# Antibody Fv design review: SsrA-binding protein

Target, SsrA-binding protein: MAPVLENRRARHDYEILETYEAGIALKGTEVKSLRAGKVDFTGSFARFEDGELYLENLYIAPYEKGSYANVDPRRKRKLLLHKHELRRLLGKVEQKGLTLVPLKIYFNERGYAKVLLGLARGKKAYEKRREDKKEAVRRALEEL

Starting Fv, numbered sequentially along each chain: VH: QVQLVQSGAEVKKPGASVKVSCKASGYTFTKYEDHWVRQAPGQGLEWMGEILTFAGATNYNEKFKSRVTMTRDTSTSTVYMELSSLRSEDTAVYYCARYDYVTKRFLWGQGTTVTVSS VL: DIQMTQSPSSLSASVGDRVTITCRASQGIYKDLAWYQQKPGKAPKLLIYSASNLDTGVPSRFSGSGSGTDFTFTISSLQPEDIATYYCQQNYSSRLTFGQGTKLEIK

Here is the predicted structure of the unmutated complex.
Amino acid sequence: MAPVLENRRARHDYEILETYEAGIALKGTEVKSLRAGKVDFTGSFARFEDGELYLENLYIAPYEKGSYANVDPRRKRKLLLHKHELRRLLGKVEQKGLTLVPLKIYFNERGYAKVLLGLARGKKAYEKRREDKKEAVRRALEEL
Amino acid sequence: QVQLVQSGAEVKKPGASVKVSCKASGYTFTKYEDHWVRQAPGQGLEWMGEILTFAGATNYNEKFKSRVTMTRDTSTSTVYMELSSLRSEDTAVYYCARYDYVTKRFLWGQGTTVTVSS
Amino acid sequence: DIQMTQSPSSLSASVGDRVTITCRASQGIYKDLAWYQQKPGKAPKLLIYSASNLDTGVPSRFSGSGSGTDFTFTISSLQPEDIATYYCQQNYSSRLTFGQGTKLEIK
């Protein structure tokens, strides 16, 4: 049974306003790595480019036995929604201060890979994380 | 106002199966995590698993993985939990609990008592 | 899985007392913690979400604080109707885990 992969920091880093389910265009080696749970959501987000939606900076580990078929582990990946959903989402995401973040990756009942997207407000959360990181580094230096 | 309404109490014999339903009342098309949690008499709360109602994807507690099946019917806004090969230790109150990504809160059903006895 | 350790397991206090219950997570969970009240024969009732936010209609004598691994639930002035078992619950992971509970009694 394929895992449900969750972006655990998303609940902390963002205020989620709405959610959307999208398909994700994957290579065969990427599907194998996802089914093994080998993903890192750090820094990932979705963005419109030329009327299409892409998931950027998602790390999917190379499949060790997929030599010539492996791809860039952080390549951008097309997200699949109905045209009316894309049009509506584009209108909302153009609002200042909003971003799209992946919340979960999973396989549906038919075996297709899906991404749950959150329409999110998160600038203050990013600033808090940055400050928390600075404090952690400062604290570590003081101890040693 | 959304409420989660669960099916009524069940009495079962060992070896049987039980299927508990949890129906959302009120208006909703928002995507949720729906969880099942049980509580044996005098005991604490034990997570059994979750289902993403919009996709049917499931994630089970290892303890129950071989005996539990969670499903949904999107047309009726209902989720189901089926537990097979029942034992007397499965006597408990079974709760559905729904997580909302926007409010960051759980909404709980009223509970369904399942009694397993000879 | 993330283990939640709740303390104490039981507690007796007088009406008007300040009551404190703690919950410790086995790893950092930020503020992704809820507190529930459960009276005999009833479903758990949400009191506090996101570590410190009161749910709608919850009396102000209830409060929560903490982040990371250490969390505190407080009743500022205990009332007779507060007899219940109290649970913490993390939702940092969708694989939910609960504290073992604290049974609160009135002397």

All structures and outcomes here are computed predictions, untested by experiment.

## 1. Heavy-chain V102→I and F106→Y

This design scores above the starting Fv and becomes the template. Heavy-chain I102 keeps valine's contact with target L17, offering it a larger hydrophobic side chain. Heavy-chain Y106 grazes target R11, where phenylalanine has no steady contact. Either could help, although heavy-chain E50 loses its salt bridge to target K104 and heavy-chain F54 leaves target E21.

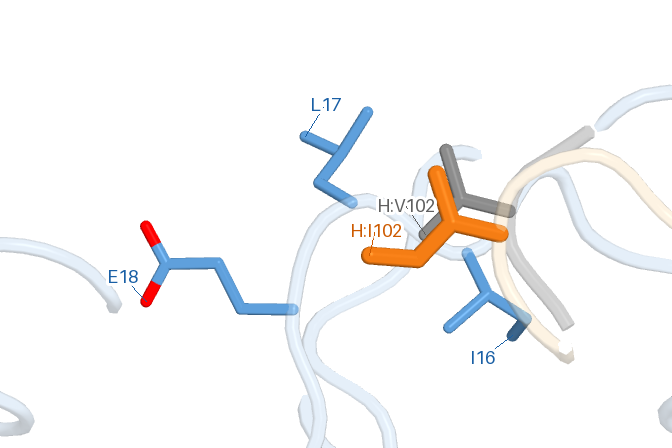
Heavy-chain V102→I beside target I16, L17 and E18, with the old side chain gray, the new one orange and the target residues blue. Throughout, dashed lines are the polar contacts of just the one model drawn; the description keeps to bonds found in a majority of the models.

## 2. Heavy-chain A57→I and K104→Y

The pair scores far below the template, and no reliable pose emerges. In the template, heavy-chain A57 rests on target Y106, while heavy-chain K104 hydrogen-bonds to the backbone of target R11 and Y14. Losing those bonds may outweigh any relief from the like charge of nearby target K123, or isoleucine may crowd the target's ring.

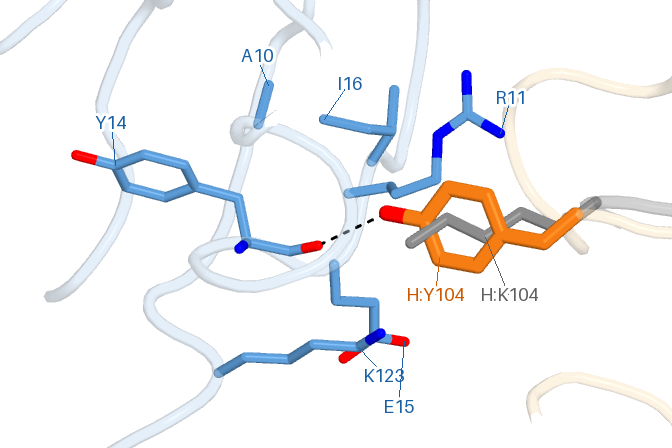
Heavy-chain K104→Y among target R11, Y14 and K123.

## 3. Heavy-chain T30→G and light-chain K31→S

Superior by the score, this design becomes the template. Neither position contacts the target steadily before or after, so direct contacts do not explain the gain. Elsewhere, light-chain N91 adds a hydrogen bond to target R11.

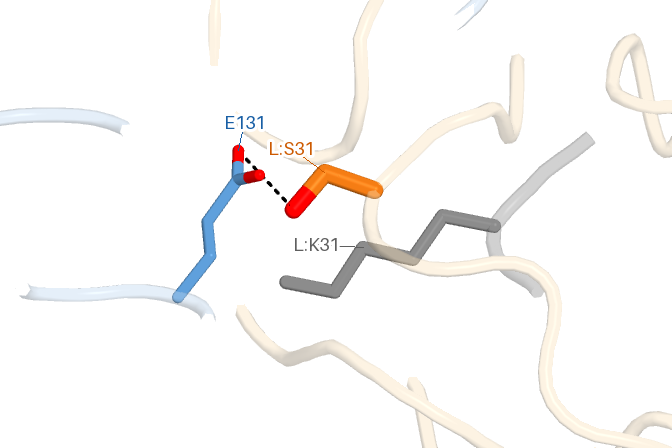
Light-chain K31→S with target E131.

## 4. Heavy-chain L52→Y and T58→Q

The result is far inferior by the score and cannot be placed with confidence. Heavy-chain L52 sits against target V4, K104 and Y106 in the template, whereas heavy-chain T58 only brushes target A2 and V4. Tyrosine may be too bulky for leucine's place, though its effect is not isolated.

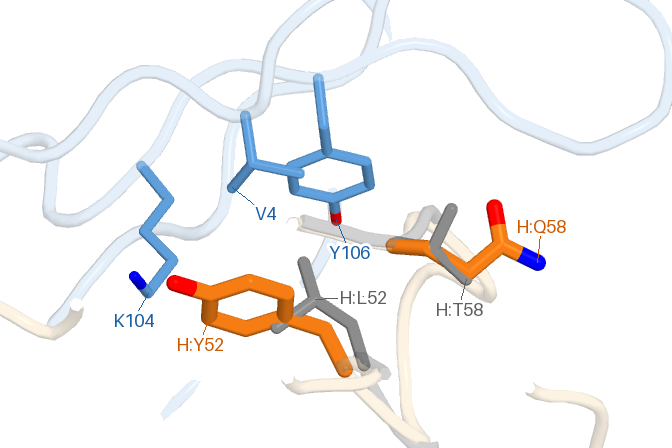
Heavy-chain L52→Y and T58→Q laid onto the template's pose, with target V4, K104 and Y106.

## 5. Heavy-chain A55→M and light-chain S93→Y

These replacements score far below the template, leaving the pose uncertain. Both enlarge small interface residues: heavy-chain A55 lies against target Y106, and light-chain S93 against target R8. Crowding at either site is plausible.

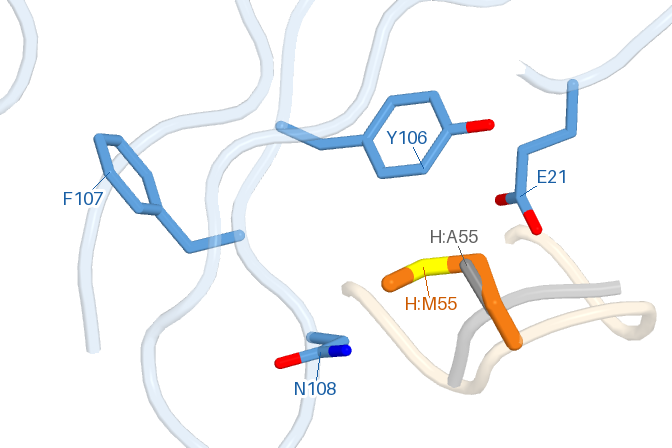
Heavy-chain A55→M near target E21, Y106, F107 and N108.

## 6. Heavy-chain K31→S and F54→K

By the score, this design is far inferior. Heavy-chain K31 lies against target Y20 and L116, but serine only skims T19 and L116. Heavy-chain F54 covers target Y106 and L116, while lysine meets E21 instead. Lost nonpolar packing on the target's strands probably matters more than the restored salt bridge from heavy-chain E50 to target K104.

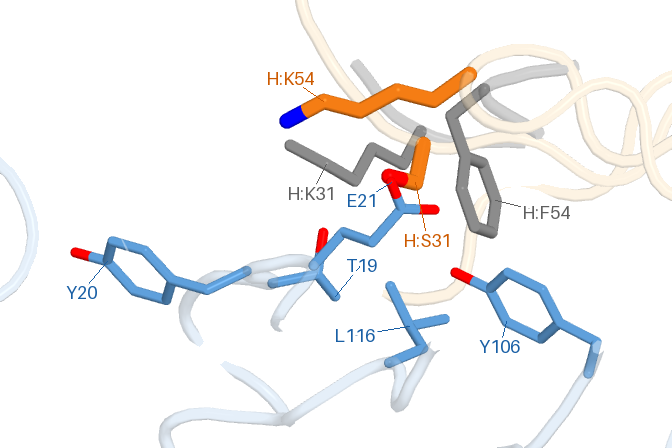
Heavy-chain F54→K and K31→S with target T19, Y20, E21, Y106 and L116.

## 7. Heavy-chain Y101→A and light-chain S94→G

Together they score far below the template. Heavy-chain Y101 presses against target K104 and L116; alanine just reaches target I16, which heavy-chain I102 now also contacts. Light-chain G94 keeps the backbone hydrogen bond to target E6 but lacks serine's hydroxyl bonds to E6 and K104. Either loss could explain the drop.

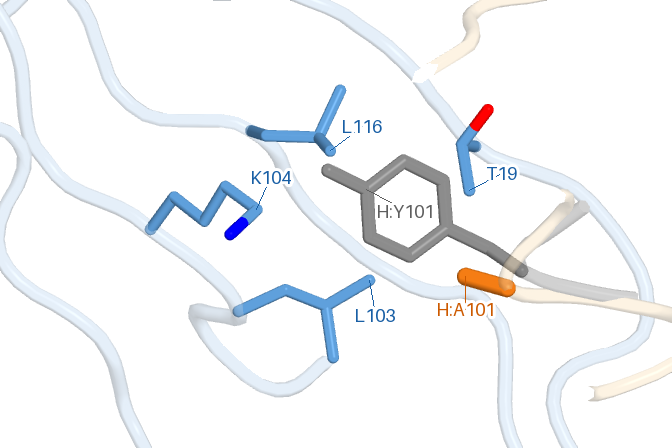
Heavy-chain Y101→A beside target T19, L103, K104 and L116.

## 8. Heavy-chain Y99→H and Y106→E

This design scores below the template. Heavy-chain Y99 lies against target R11 and heavy-chain Y106 grazes it, but neither new residue holds a steady contact. The pose shifts, and light-chain N91 loses a hydrogen bond to R11. Tyrosine rings appear to suit this arginine, which glutamate does not engage despite its opposite charge.

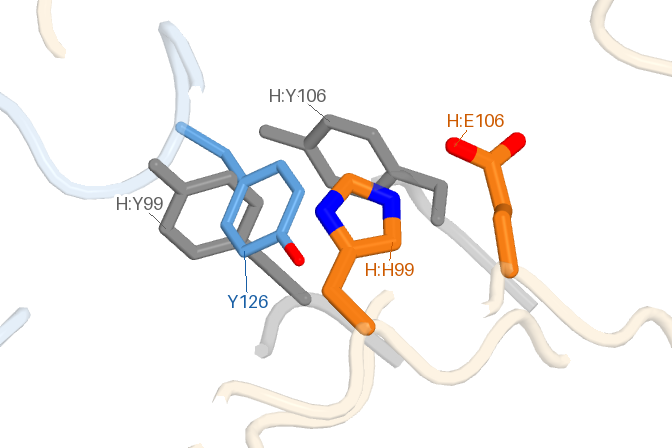
Heavy-chain Y99→H and Y106→E with target Y126, the template laid onto the new pose.

## 9. Heavy-chain F54→L and Y101→M

The variant is far inferior by the score, with no dependable pose. In the template, both rings meet target L116, with heavy-chain F54 also on target Y106 and heavy-chain Y101 on target K104. Both replacements are hydrophobic, suggesting that ring shape matters at one or both sites.

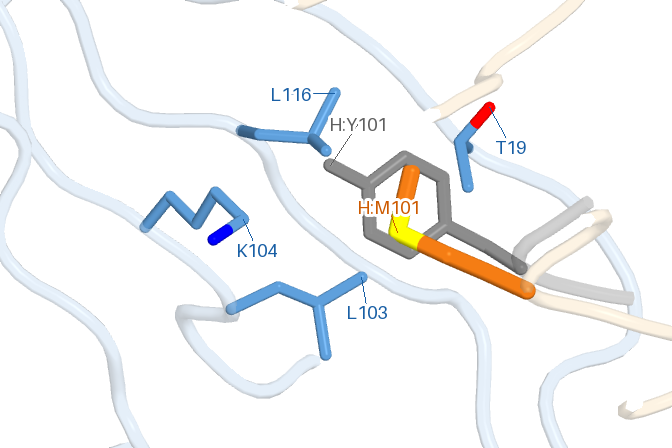
Heavy-chain Y101→M laid onto the template's pose, with target T19, L103, K104 and L116.

## 10. Heavy-chain K31→Y and G56→N

This pair scores far below the template, and its placement is unresolved. Heavy-chain K31 originally lies against target Y20 and L116, and heavy-chain G56 brushes target E109. A rigid ring may fit poorly in place of flexible lysine, or CDR-H2 may need glycine's backbone freedom.

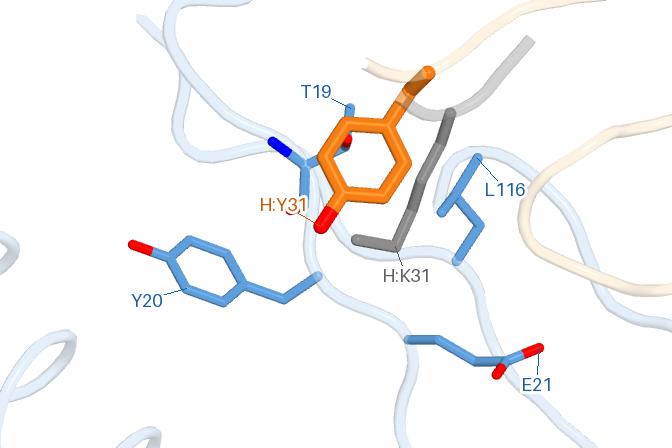
Heavy-chain K31→Y laid onto the template's pose, with target T19, Y20, E21 and L116.

## 11. Heavy-chain A57→M and light-chain D32→Q

The design scores far below the template, despite new contacts. Heavy-chain M57 keeps alanine's contact with target Y106 and adds F107. Light-chain Q32 trades aspartate's faint touch on target H12 for packing against R11 and a hydrogen bond to its backbone, and light-chain Y30 reaches target R9. However, heavy-chain L52 leaves target Y106 and light-chain S94 loses its bond to target K104. Those contacts may be worth more than the new ones.

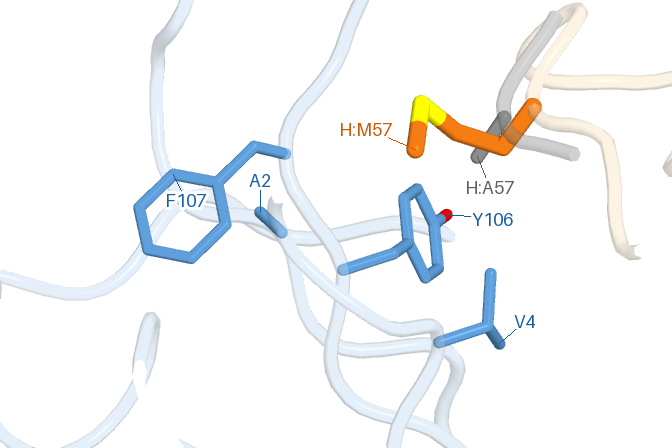
Heavy-chain A57→M among target A2, V4, Y106 and F107.

## 12. Heavy-chain T53→A and light-chain N91→T

This design scores above the template and takes its place. Heavy-chain position 53 has no steady contact either way, and light-chain T91 only skims target R11, giving up asparagine's hydrogen bonds. The benefit may be indirect: heavy-chain K31 gains target T19, heavy-chain F54 regains target E21, and heavy-chain E50 again pairs with target K104, though heavy-chain Y101 leaves that lysine.

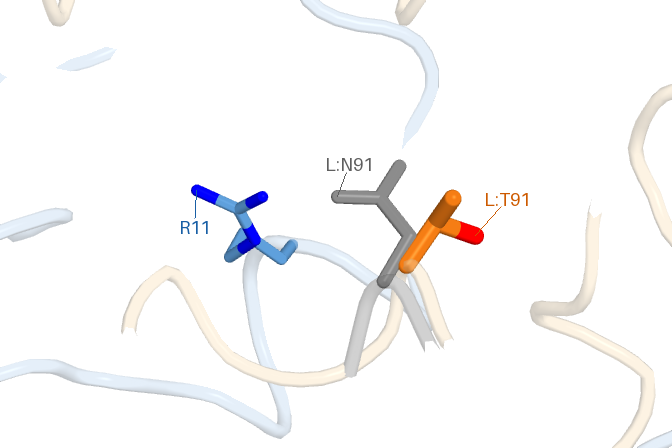
Light-chain N91→T beside target R11.

## 13. Heavy-chain F29→S and K31→L

Far inferior by the score, the variant has no trustworthy pose. Leucine may not reproduce the fit of heavy-chain K31 against target T19 and L116. Heavy-chain F29 makes no steady target contact, but this residue commonly supports CDR-H1 from within, so serine could unsettle the loop.

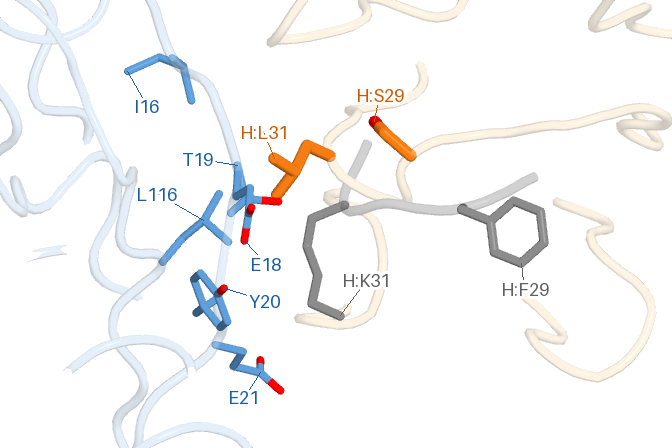
Heavy-chain K31→L and F29→S laid onto the template's pose, with target T19, Y20 and L116.

## 14. Heavy-chain E33→Y and Y101→M

The combination scores far below the template and cannot be positioned reliably. Heavy-chain E33 forms salt bridges with target R11 and K104, which neutral tyrosine cannot replace. Methionine also removes the ring lying on target T19, L103 and L116, so charge may be only part of the cause.

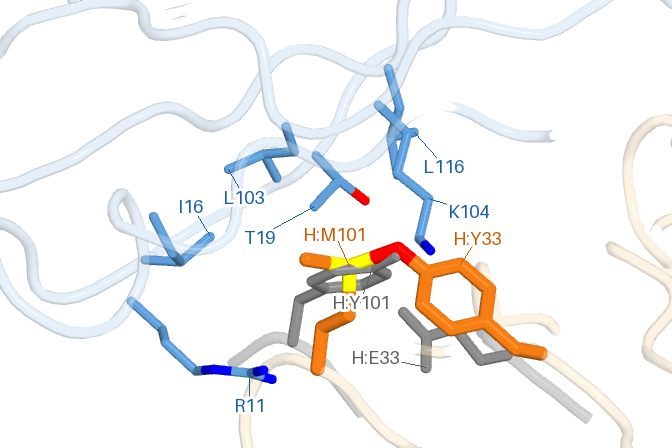
Heavy-chain Y101→M and E33→Y with target R11, T19, L103, K104 and L116.

## 15. Heavy-chain Y101→H and light-chain T91→Q

This design scores about level with the template, which stays. Heavy-chain H101 keeps target L103 but not T19 or L116, and heavy-chain I102 gains target I16. Light-chain Q91 bonds through its backbone to target R11, which threonine only grazes. Polar links disappear from heavy-chain E50 to target K104, light-chain D32 to target H12, and light-chain Y92 to target R11. Histidine's ring may partly substitute for tyrosine's, or glutamine may compensate.

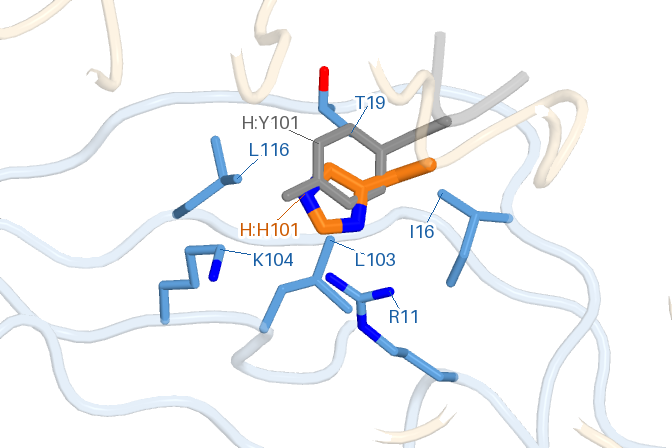
Heavy-chain Y101→H among target I16, T19, L103 and L116.

## 16. Light-chain Y30→T and S31→T

By the score the pair is far inferior, and its pose is uncertain. Light-chain Y30 spans the target's helical residues H12 and E131, while light-chain S31 just reaches E131. Threonine is probably too short to cover tyrosine's surface.

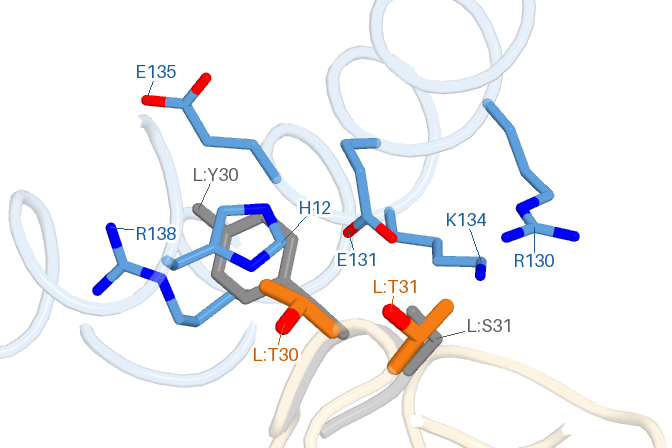
Light-chain Y30→T and S31→T laid onto the template's pose, with target H12, E131 and K134.

## The final design and what the target favors

Design 12 is the best overall and scores far above the start, with a confidently predicted interface. It carries heavy-chain T30→G, T53→A, V102→I and F106→Y, plus light-chain K31→S and N91→T.

Final sequence: VH: QVQLVQSGAEVKKPGASVKVSCKASGYTFGKYEDHWVRQAPGQGLEWMGEILAFAGATNYNEKFKSRVTMTRDTSTSTVYMELSSLRSEDTAVYYCARYDYITKRYLWGQGTTVTVSS VL: DIQMTQSPSSLSASVGDRVTITCRASQGIYSDLAWYQQKPGKAPKLLIYSASNLDTGVPSRFSGSGSGTDFTFTISSLQPEDIATYYCQQTYSSRLTFGQGTKLEIK

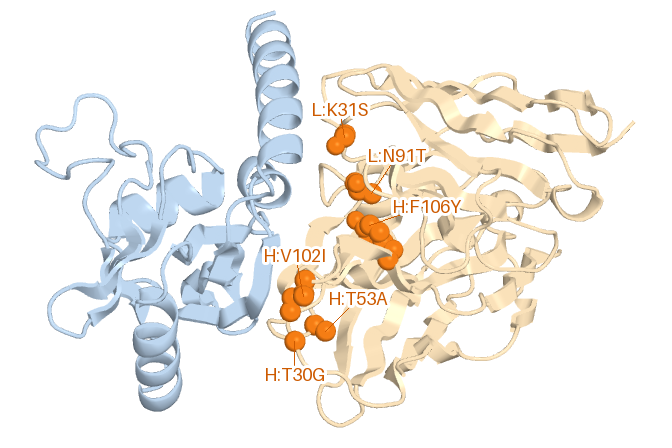
The final complex, with the target pale blue, the binder pale orange and side chains that differ from the start as orange spheres.

Because the replacements come in pairs, preferences at single positions are inferences. Around target R11 and K104, the predictions favor an acid at heavy-chain 33, with tyrosines at heavy-chain 99 and 106 respectively packing against and hydrogen-bonding to R11. Heavy-chain K104 supplies bonds to the target backbone. The heavy-chain E50 salt bridge does not track the outcome.

Across the strand surface of target T19, Y106 and L116, they favor rings at heavy-chain 54 and 101, leucine at 52, lysine at 31 and alanines at 55 and 57, with heavy-chain I102 on target L17. They also favor keeping light-chain Y30 and Y92 against the target's helices, and small hydroxyl side chains at light-chain 93 and 94 for target E6.

The predictions argue against enlarging the small CDR-H2 residues, stripping interface rings or removing the charges at heavy-chain 33 and 104. The gains come from conservative replacements and from positions with little direct contact.